# Design review: a nanobody against a Lokiarchaeota EFG domain protein

The target was all or part of an elongation factor EFG domain-containing protein from Candidatus Lokiarchaeota archaeon.

Target sequence: MILICIEFSPFGEMVEIDAQLVLLEPIYQTTIQIPPELIKKALNLLAKYQLKVNKVFQDNEYQTLIDFFMPVRYAMDFTEDIRNKTSGRAFWQNIFHSFQPVPSDIMDTIISDIRFRKGLSW

Starting nanobody, numbered sequentially along the chain: QVQLQESGGGLVQAGGSLRLSCAASGNISDFKLLGWYRQAPGKEREFVAGIRGGGTRYADSVKGRFTISRDNAKNTVYLQMNSLKPEDTAVYYCAAGVTRRYFNYWGQGTQVTVSS

Computed backbone of the complex, before any changes:
Amino acid sequence: MILICIEFSPFGEMVEIDAQLVLLEPIYQTTIQIPPELIKKALNLLAKYQLKVNKVFQDNEYQTLIDFFMPVRYAMDFTEDIRNKTSGRAFWQNIFHSFQPVPSDIMDTIISDIRFRKGLSW
Amino acid sequence: QVQLQESGGGLVQAGGSLRLSCAASGNISDFKLLGWYRQAPGKEREFVAGIRGGGTRYADSVKGRFTISRDNAKNTVYLQMNSLKPEDTAVYYCAAGVTRRYFNYWGQGTQVTVSS
Repeated sequence: MILICIEFSPFGEMVEIDAQLVLLEPIYQTTIQIPPELIKKALNLLAKYQLKVNKVFQDNEYQTLIDFFMPVRYAMDFTEDIRNKTSGRAFWQNIFHSFQPVPSDIMDTIISDIRFRKGLSW
Repeated sequence: QVQLQESGGGLVQAGGSLRLSCAASGNISDFKLLGWYRQAPGKEREFVAGIRGGGTRYADSVKGRFTISRDNAKNTVYLQMNSLKPEDTAVYYCAAGVTRRYFNYWGQGTQVTVSS
């Protein structure tokens, strides 16, 4: 079987690898900056998104930094959620990091969304 | 984390009805996306029904026969399946997403078998 992949940012990246289909997606390295008293809220949100924390450290008495990797497909919703959870007191920076294989358990969701992307509800 | 557990599957004759339930260990109001998928033997997993915001969406093959709903007080998502056909035989999976477009939590699945 010839491997066929679809890139998602801006149009996805297709990588052909012999023997199997692999979809790749772009990954951000994200750093969020929040007041230290809000760290639990931020970590709870990362857990709901099933995101693994790379590093947490307190930058100063007013700011804590959390570093993690996040699929670009999560970015819009995560940014809205962290802003809401921290009442606008969070700052963040997203830097492109890499392309990584899409988890197989969401493959059908991604393919369906691509097929009906033109204003369809899903 | 959140766990999803389906129930209500079983054997039913064609033309019959079943109601599937999906209990969530977390608060389902936190999810932007709720839905059902199914997978028949030898086939790819396919979308059945979904809720996003106030809207619902159904696969063409089940429109008019299946109804998805939610009960936030019971922390449960339902799939009412009417006028069942043998081709509806599959493992049915509950799914939830923290984003508006992608599911990131999946249940274990419940078998639905429709005899002719």

All structures and binding outcomes described here were computed, and none was measured.

Trial 1. The swaps R52→W and F103→L changed a CDR2 residue that lay against target W122 and a CDR3 residue that rested on target T109. Predicted binding was much weaker than for the parent, the starting design. No reliable pose emerged, so neither the bulky indole nor the smaller leucine could be singled out.

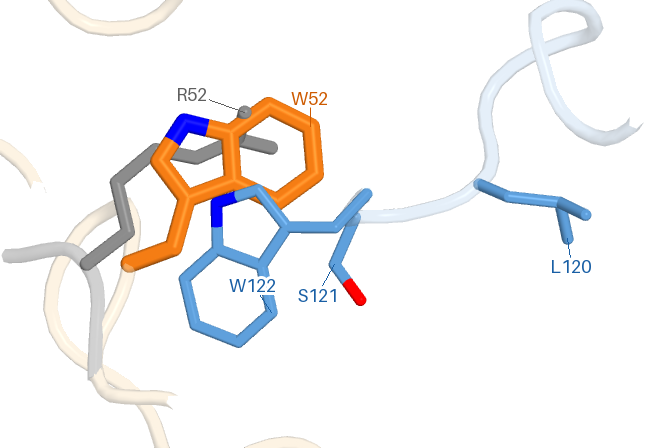
R52→W laid onto the parent's pose near target L120, S121 and W122, with the old side chain gray, the new one orange and target residues blue. In every panel, a dashed line is a polar contact in that particular model; a bond that most other predictions lack is treated as absent in the text.

Trial 2. R101→Y and Y105→V were both in CDR3. R101 had formed a salt bridge with target D113 while sitting near the like-charged target R117. Y105 had hydrogen-bonded to the backbone of target K48 and leaned on target Q50. The modelled interface deteriorated sharply, and the parent stayed. The placement was uncertain, but losing a charge pair or a broad ring could each have been costly.

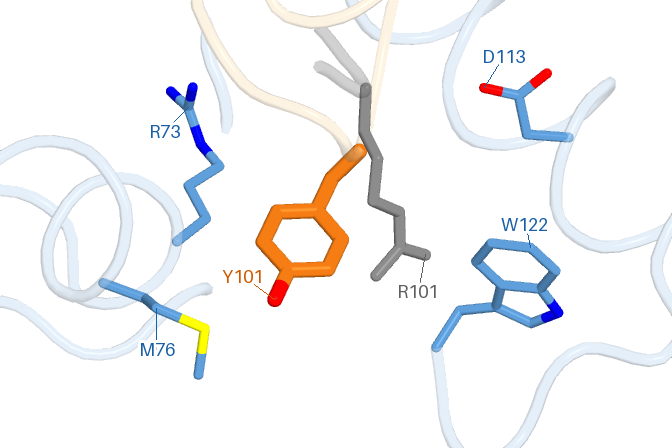
R101→Y with target R73, M76, D113 and W122.

Trial 3. D30→Q altered a CDR1 salt-bridge partner of target K48, and T99→H a CDR3 residue nestled against target Y49, Y74 and D77. By the model, the variant was far less likely to bind, and it had no dependable pose. Glutamine lacks the charge to pair with lysine, and histidine may have been too large for the threonine's space.

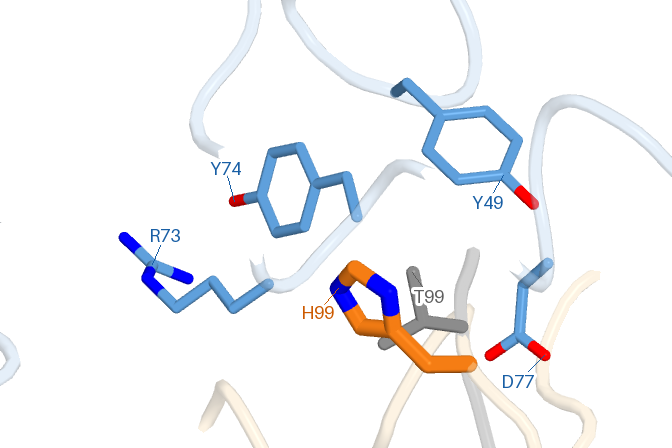
T99→H with target Y49, R73, Y74 and D77.

Trial 4. V98→D and F103→K replaced CDR3 residues that had rested on target K48 and Y49 and on target T109, respectively. The result was far inferior by the score and could not be placed with confidence. Both swaps put charges at nonpolar contacts, where shedding water would probably be expensive.

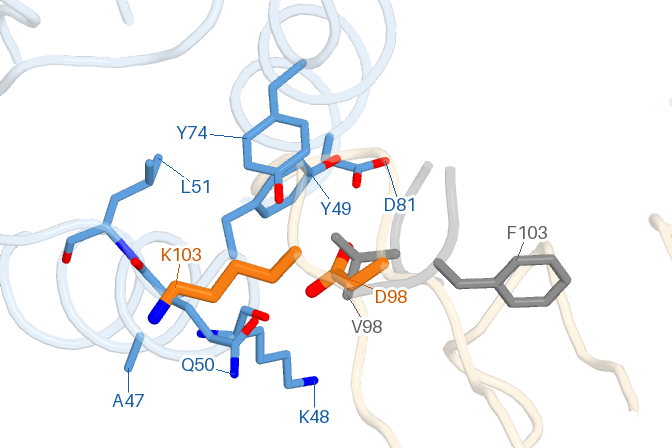
V98→D and F103→K laid onto the parent's pose, with target residues including K48, Y49, Q50 and Y74.

Trial 5. N104→T was made alone in CDR3, where the asparagine had hydrogen-bonded to target Q50 through both backbone and side chain. The modelled interaction got much weaker, and the pose became unreliable. Threonine is polar too, but its short, branched side chain probably could not reproduce the amide's reach.

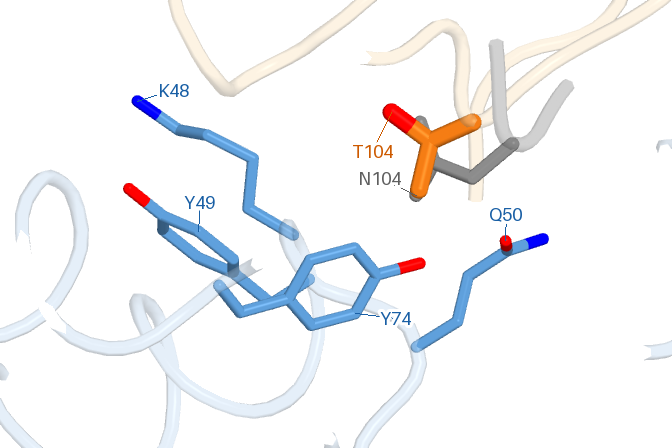
N104→T with target K48, Y49, Q50 and Y74.

Trial 6. L33→F changed a CDR1 residue with no steady target contact, and Y105→F the tyrosine that engaged target K48 and Q50. Predicted binding was far weaker, with no settled pose. Phenylalanine at 105 lacked the hydroxyl for bonding to the target backbone, although the larger residue at 33 might also have disturbed the loops.

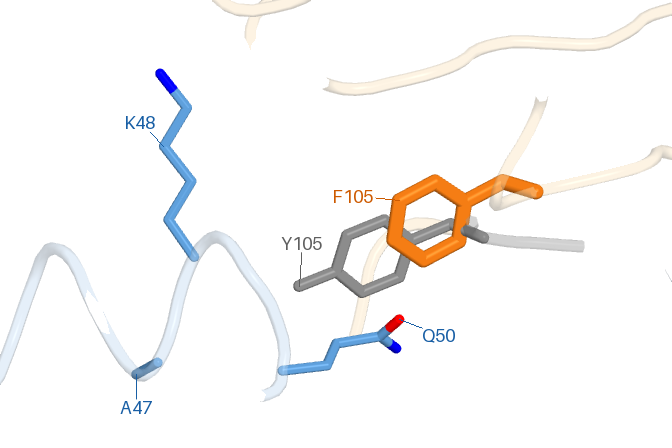
Y105→F with target A47, K48 and Q50.

Trial 7. R57→K, at a CDR2 contact with target W122, came with T99→L, beside target Y49, Y74 and D77. The model rated this design much less likely to bind and could not position it reliably. Leucine, like histidine before it, may have crowded position 99, and lysine lacks the flat guanidinium that can stack on tryptophan.

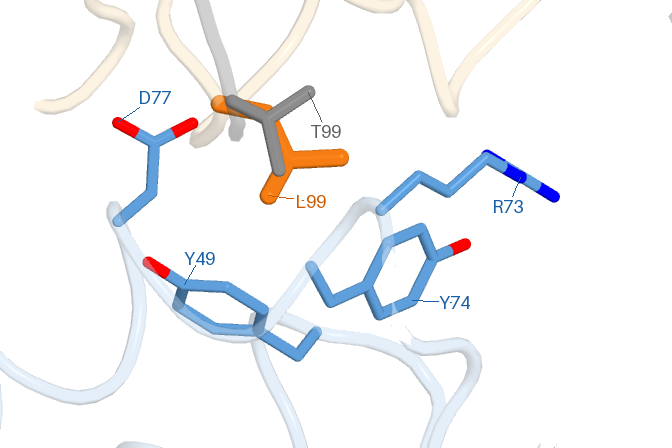
T99→L with target Y49, R73, Y74 and D77.

Trial 8. R52→F and R57→I exchanged the two CDR2 arginines that lay against target W122. The modelled interface deteriorated greatly, leaving no trustworthy pose. Arginine can offer an indole both packing and a cation–π attraction, which hydrophobic bulk alone may not have replaced.

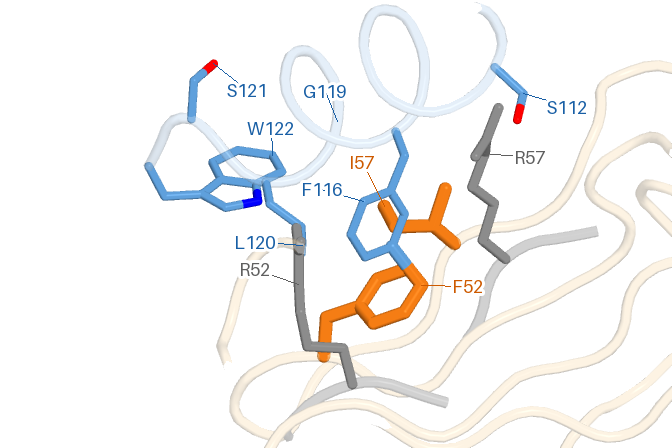
R52→F and R57→I with target residues including F116, L120 and W122.

Trial 9. I51→M and R52→I altered neighbors in CDR2. I51 had made no steady target contact, while R52 had touched target W122. By the score, the pair was far inferior, and its binding mode was unresolved. This fitted a preference for arginine at 52, though every replacement there had come with a second swap.

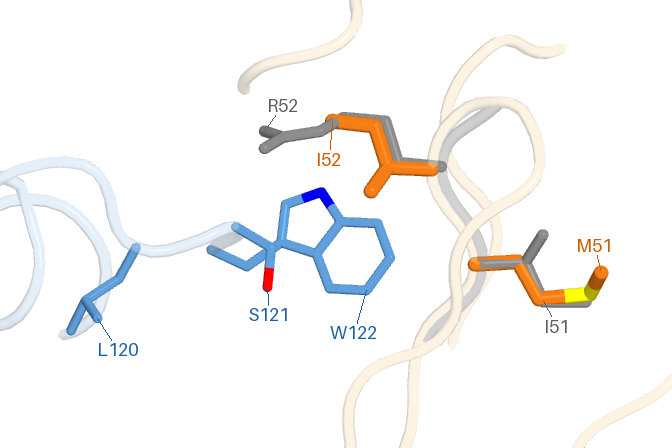
I51→M and R52→I laid onto the parent's pose near target L120, S121 and W122.

Trial 10. R100→T and F103→Y were made together in CDR3. R100 had formed salt bridges with target D77 and E80, plus a backbone hydrogen bond to that aspartate, and F103 had rested on target T109. The modelled interaction got far weaker, and no firm pose was found. Removing a positive charge from the acidic patch seemed the likelier cause.

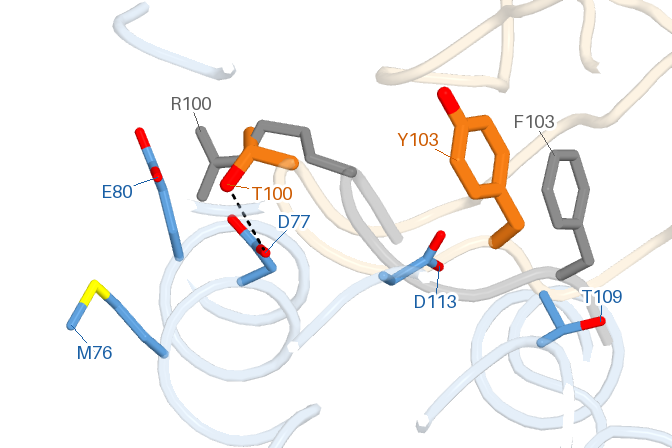
R100→T and F103→Y with target M76, D77, E80, T109 and D113.

Trial 11. R57→I changed a contact with target W122, and N104→L the hydrogen-bonding partner of target Q50. Predicted binding was much weaker, with no credible pose, so the starting design remained the parent. Leucine is close to asparagine in size, but its side chain cannot hydrogen-bond, which may have mattered alongside the loss of R57.

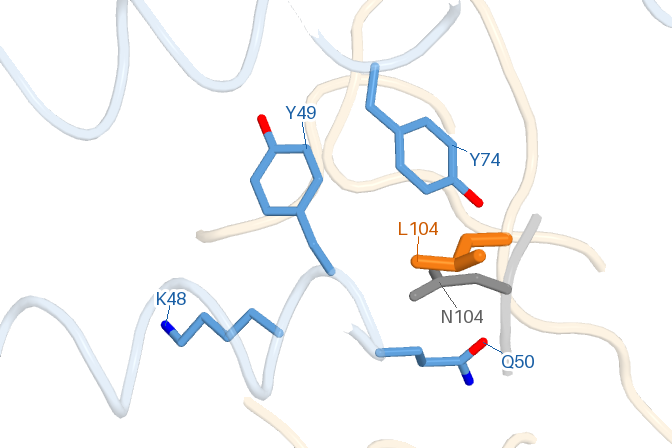
N104→L with target K48, Y49, Q50 and Y74.

Trial 12. K32→R was a single swap in CDR1, where the lysine had formed salt bridges with target D77 and D81. The modelled interface improved, and this variant became the parent. R32 kept both bridges, added one to target E80, packed against target D77 and hydrogen-bonded to target Y49. Its broad guanidinium, with several hydrogen-bond donors, apparently served more of the acidic patch than a single amine could.

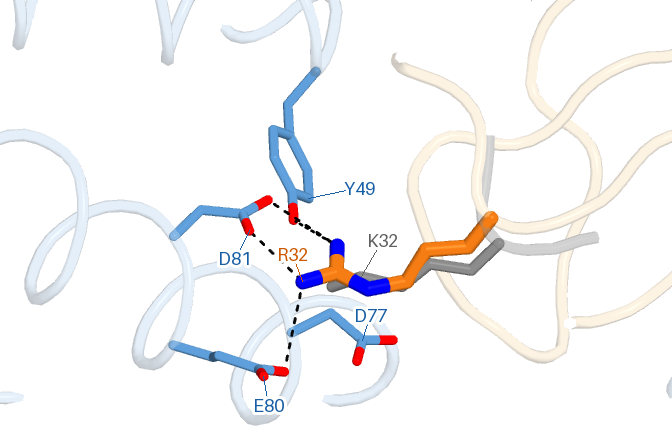
K32→R with target Y49, D77, E80 and D81.

Trial 13. L33→I and R101→K came next. In the new parent, L33 had lain against target W122, and R101 had only grazed target T109, D113 and W122. The variant was more likely to bind, by the model, and both swaps were carried forward. K101 formed a salt bridge with target D113, while I33 had no steady target contact. The bridge may have helped, but so might a subtle change in loop support from I33.

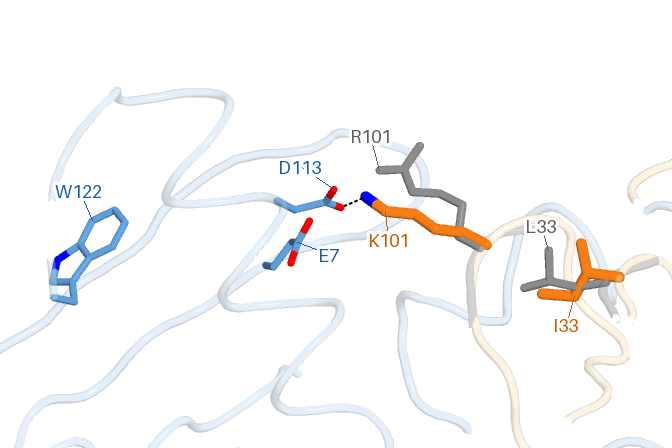
L33→I and R101→K with target E7, D113 and W122.

Trial 14. N104→T was tried on this parent, in which the asparagine still made both hydrogen bonds to target Q50. Predicted binding was weaker, and the swap was dropped. This time a pose remained, with T104 merely brushing target Q50, R73, Y74, D105 and I106. The loss of both bonds supported the view that the amide helped seat this part of CDR3.

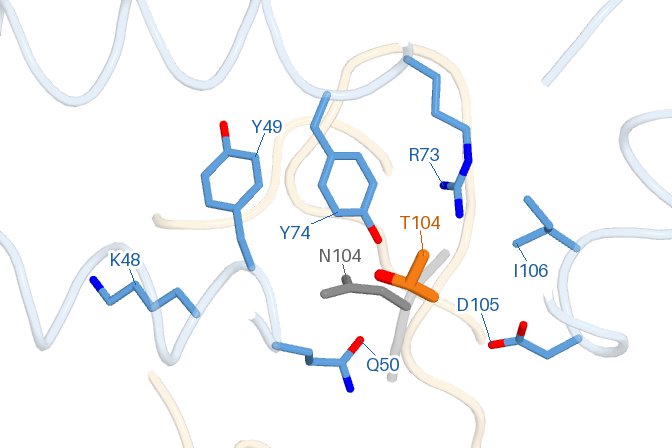
N104→T with target residues including Q50, R73, Y74, D105 and I106.

Trial 15. V98→M changed the residue against target K48 and Y49, and F103→Y a ring that by now only skimmed target I106. The design was superior by the score and became the parent. M98 kept the valine's partners, and Y103 settled on target T109. Binder N104 gained a hydrogen bond to the backbone of target K48, while binder D30 lost its packing on that lysine. Either larger side chain may have improved the fit. The tolerance of Y103 here also pointed to R100→T as the problem in trial 10, though the parents differed.

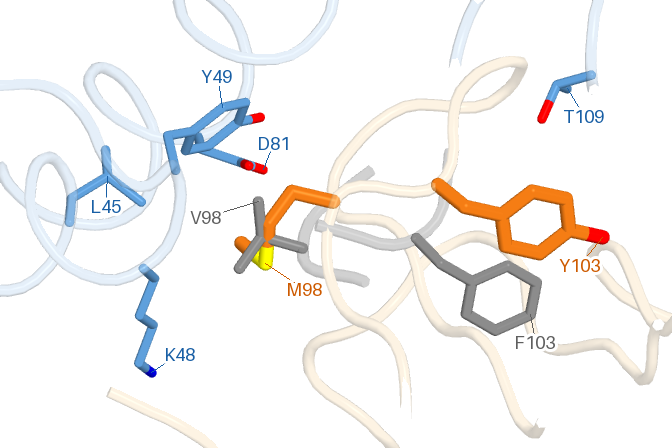
V98→M and F103→Y with target L45, K48, Y49, D81 and T109.

Trial 16. R32→T and Y105→F were combined. R32 had engaged target Y49, D77, E80 and D81, while Y105 had hydrogen-bonded to the backbone of target A47 and K48 and lain against target K48 and Q50. The modelled interaction got much weaker, and the parent was kept. No reliable pose remained to show whether the missing charge or the missing hydroxyl mattered more.

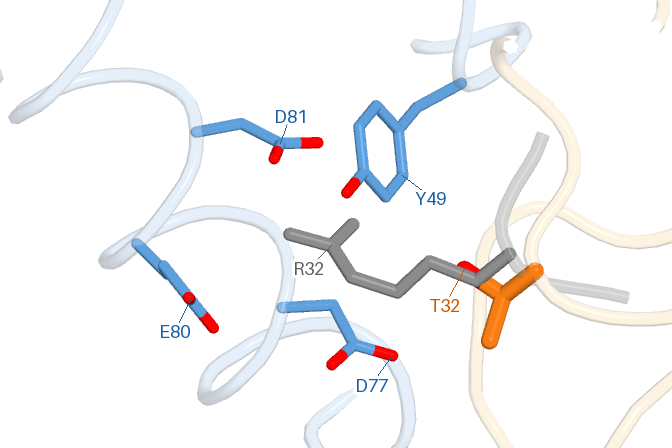
R32→T with target Y49, D77, E80 and D81.

Trial 17. R32→I replaced the same arginine, and R57→N the one now resting on target F116 and W122. By the model, the variant was far less likely to bind, and it was discarded. Its pose was uncertain, but isoleucine could not pair with the target's acids, and asparagine was probably too short to span both rings.

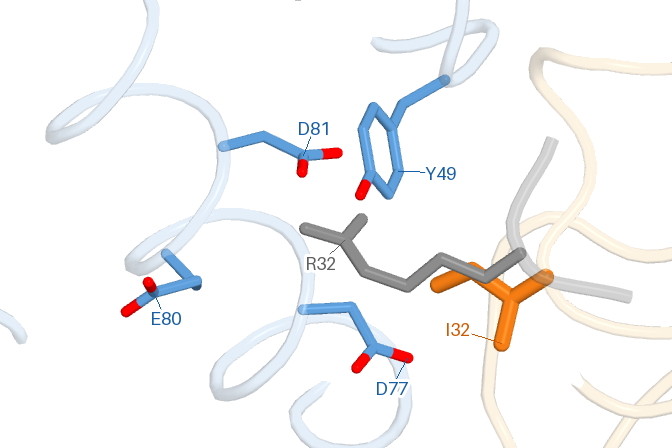
R32→I with target Y49, D77, E80 and D81.

The best design came from trial 15 and carried K32→R, L33→I, V98→M, R101→K and F103→Y. Its predicted binding was far stronger than that of the start, although the modelled interface was only moderately confident.

Final nanobody: QVQLQESGGGLVQAGGSLRLSCAASGNISDFRILGWYRQAPGKEREFVAGIRGGGTRYADSVKGRFTISRDNAKNTVYLQMNSLKPEDTAVYYCAAGMTRKYYNYWGQGTQVTVSS

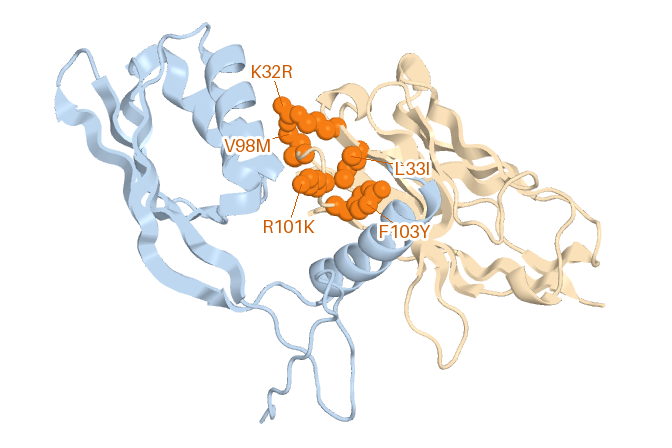
The whole final complex, with the target pale blue, the binder pale orange and the side chains that differ from the start as orange spheres.

The predictions favored positive charge facing target D77, E80 and D81. Arginine at binder position 32 was the only gain traced to a single swap, and binder R100 also paired with target D77. Along target A47 to Q50, they favored hydrogen-bonding side chains, above all the amide of binder N104. The final model also placed binder Y105, D30 and M98 there, contributing a hydroxyl, a negative charge for target K48 and nonpolar packing.

Elsewhere, the best design used a small T99 against target Y74 and D77, tyrosines 102 and 103 against target R73, I106 and T109, and arginines 52 and 57 on target W122. Framework F47 and W106 met target F116 and D105, respectively. The salt bridge from binder K101 was absent from the final model, so it was a doubtful anchor, and the like-charge approach of binder E44 to target D108 went untested.

The predictions argued most clearly against threonine at binder position 104. On the weaker evidence of paired swaps, they also disfavored neutral residues at 32 or 100, bulk at 99, charges at 98 and 103, loss of the hydroxyl at 105 and replacement of the CDR2 arginines.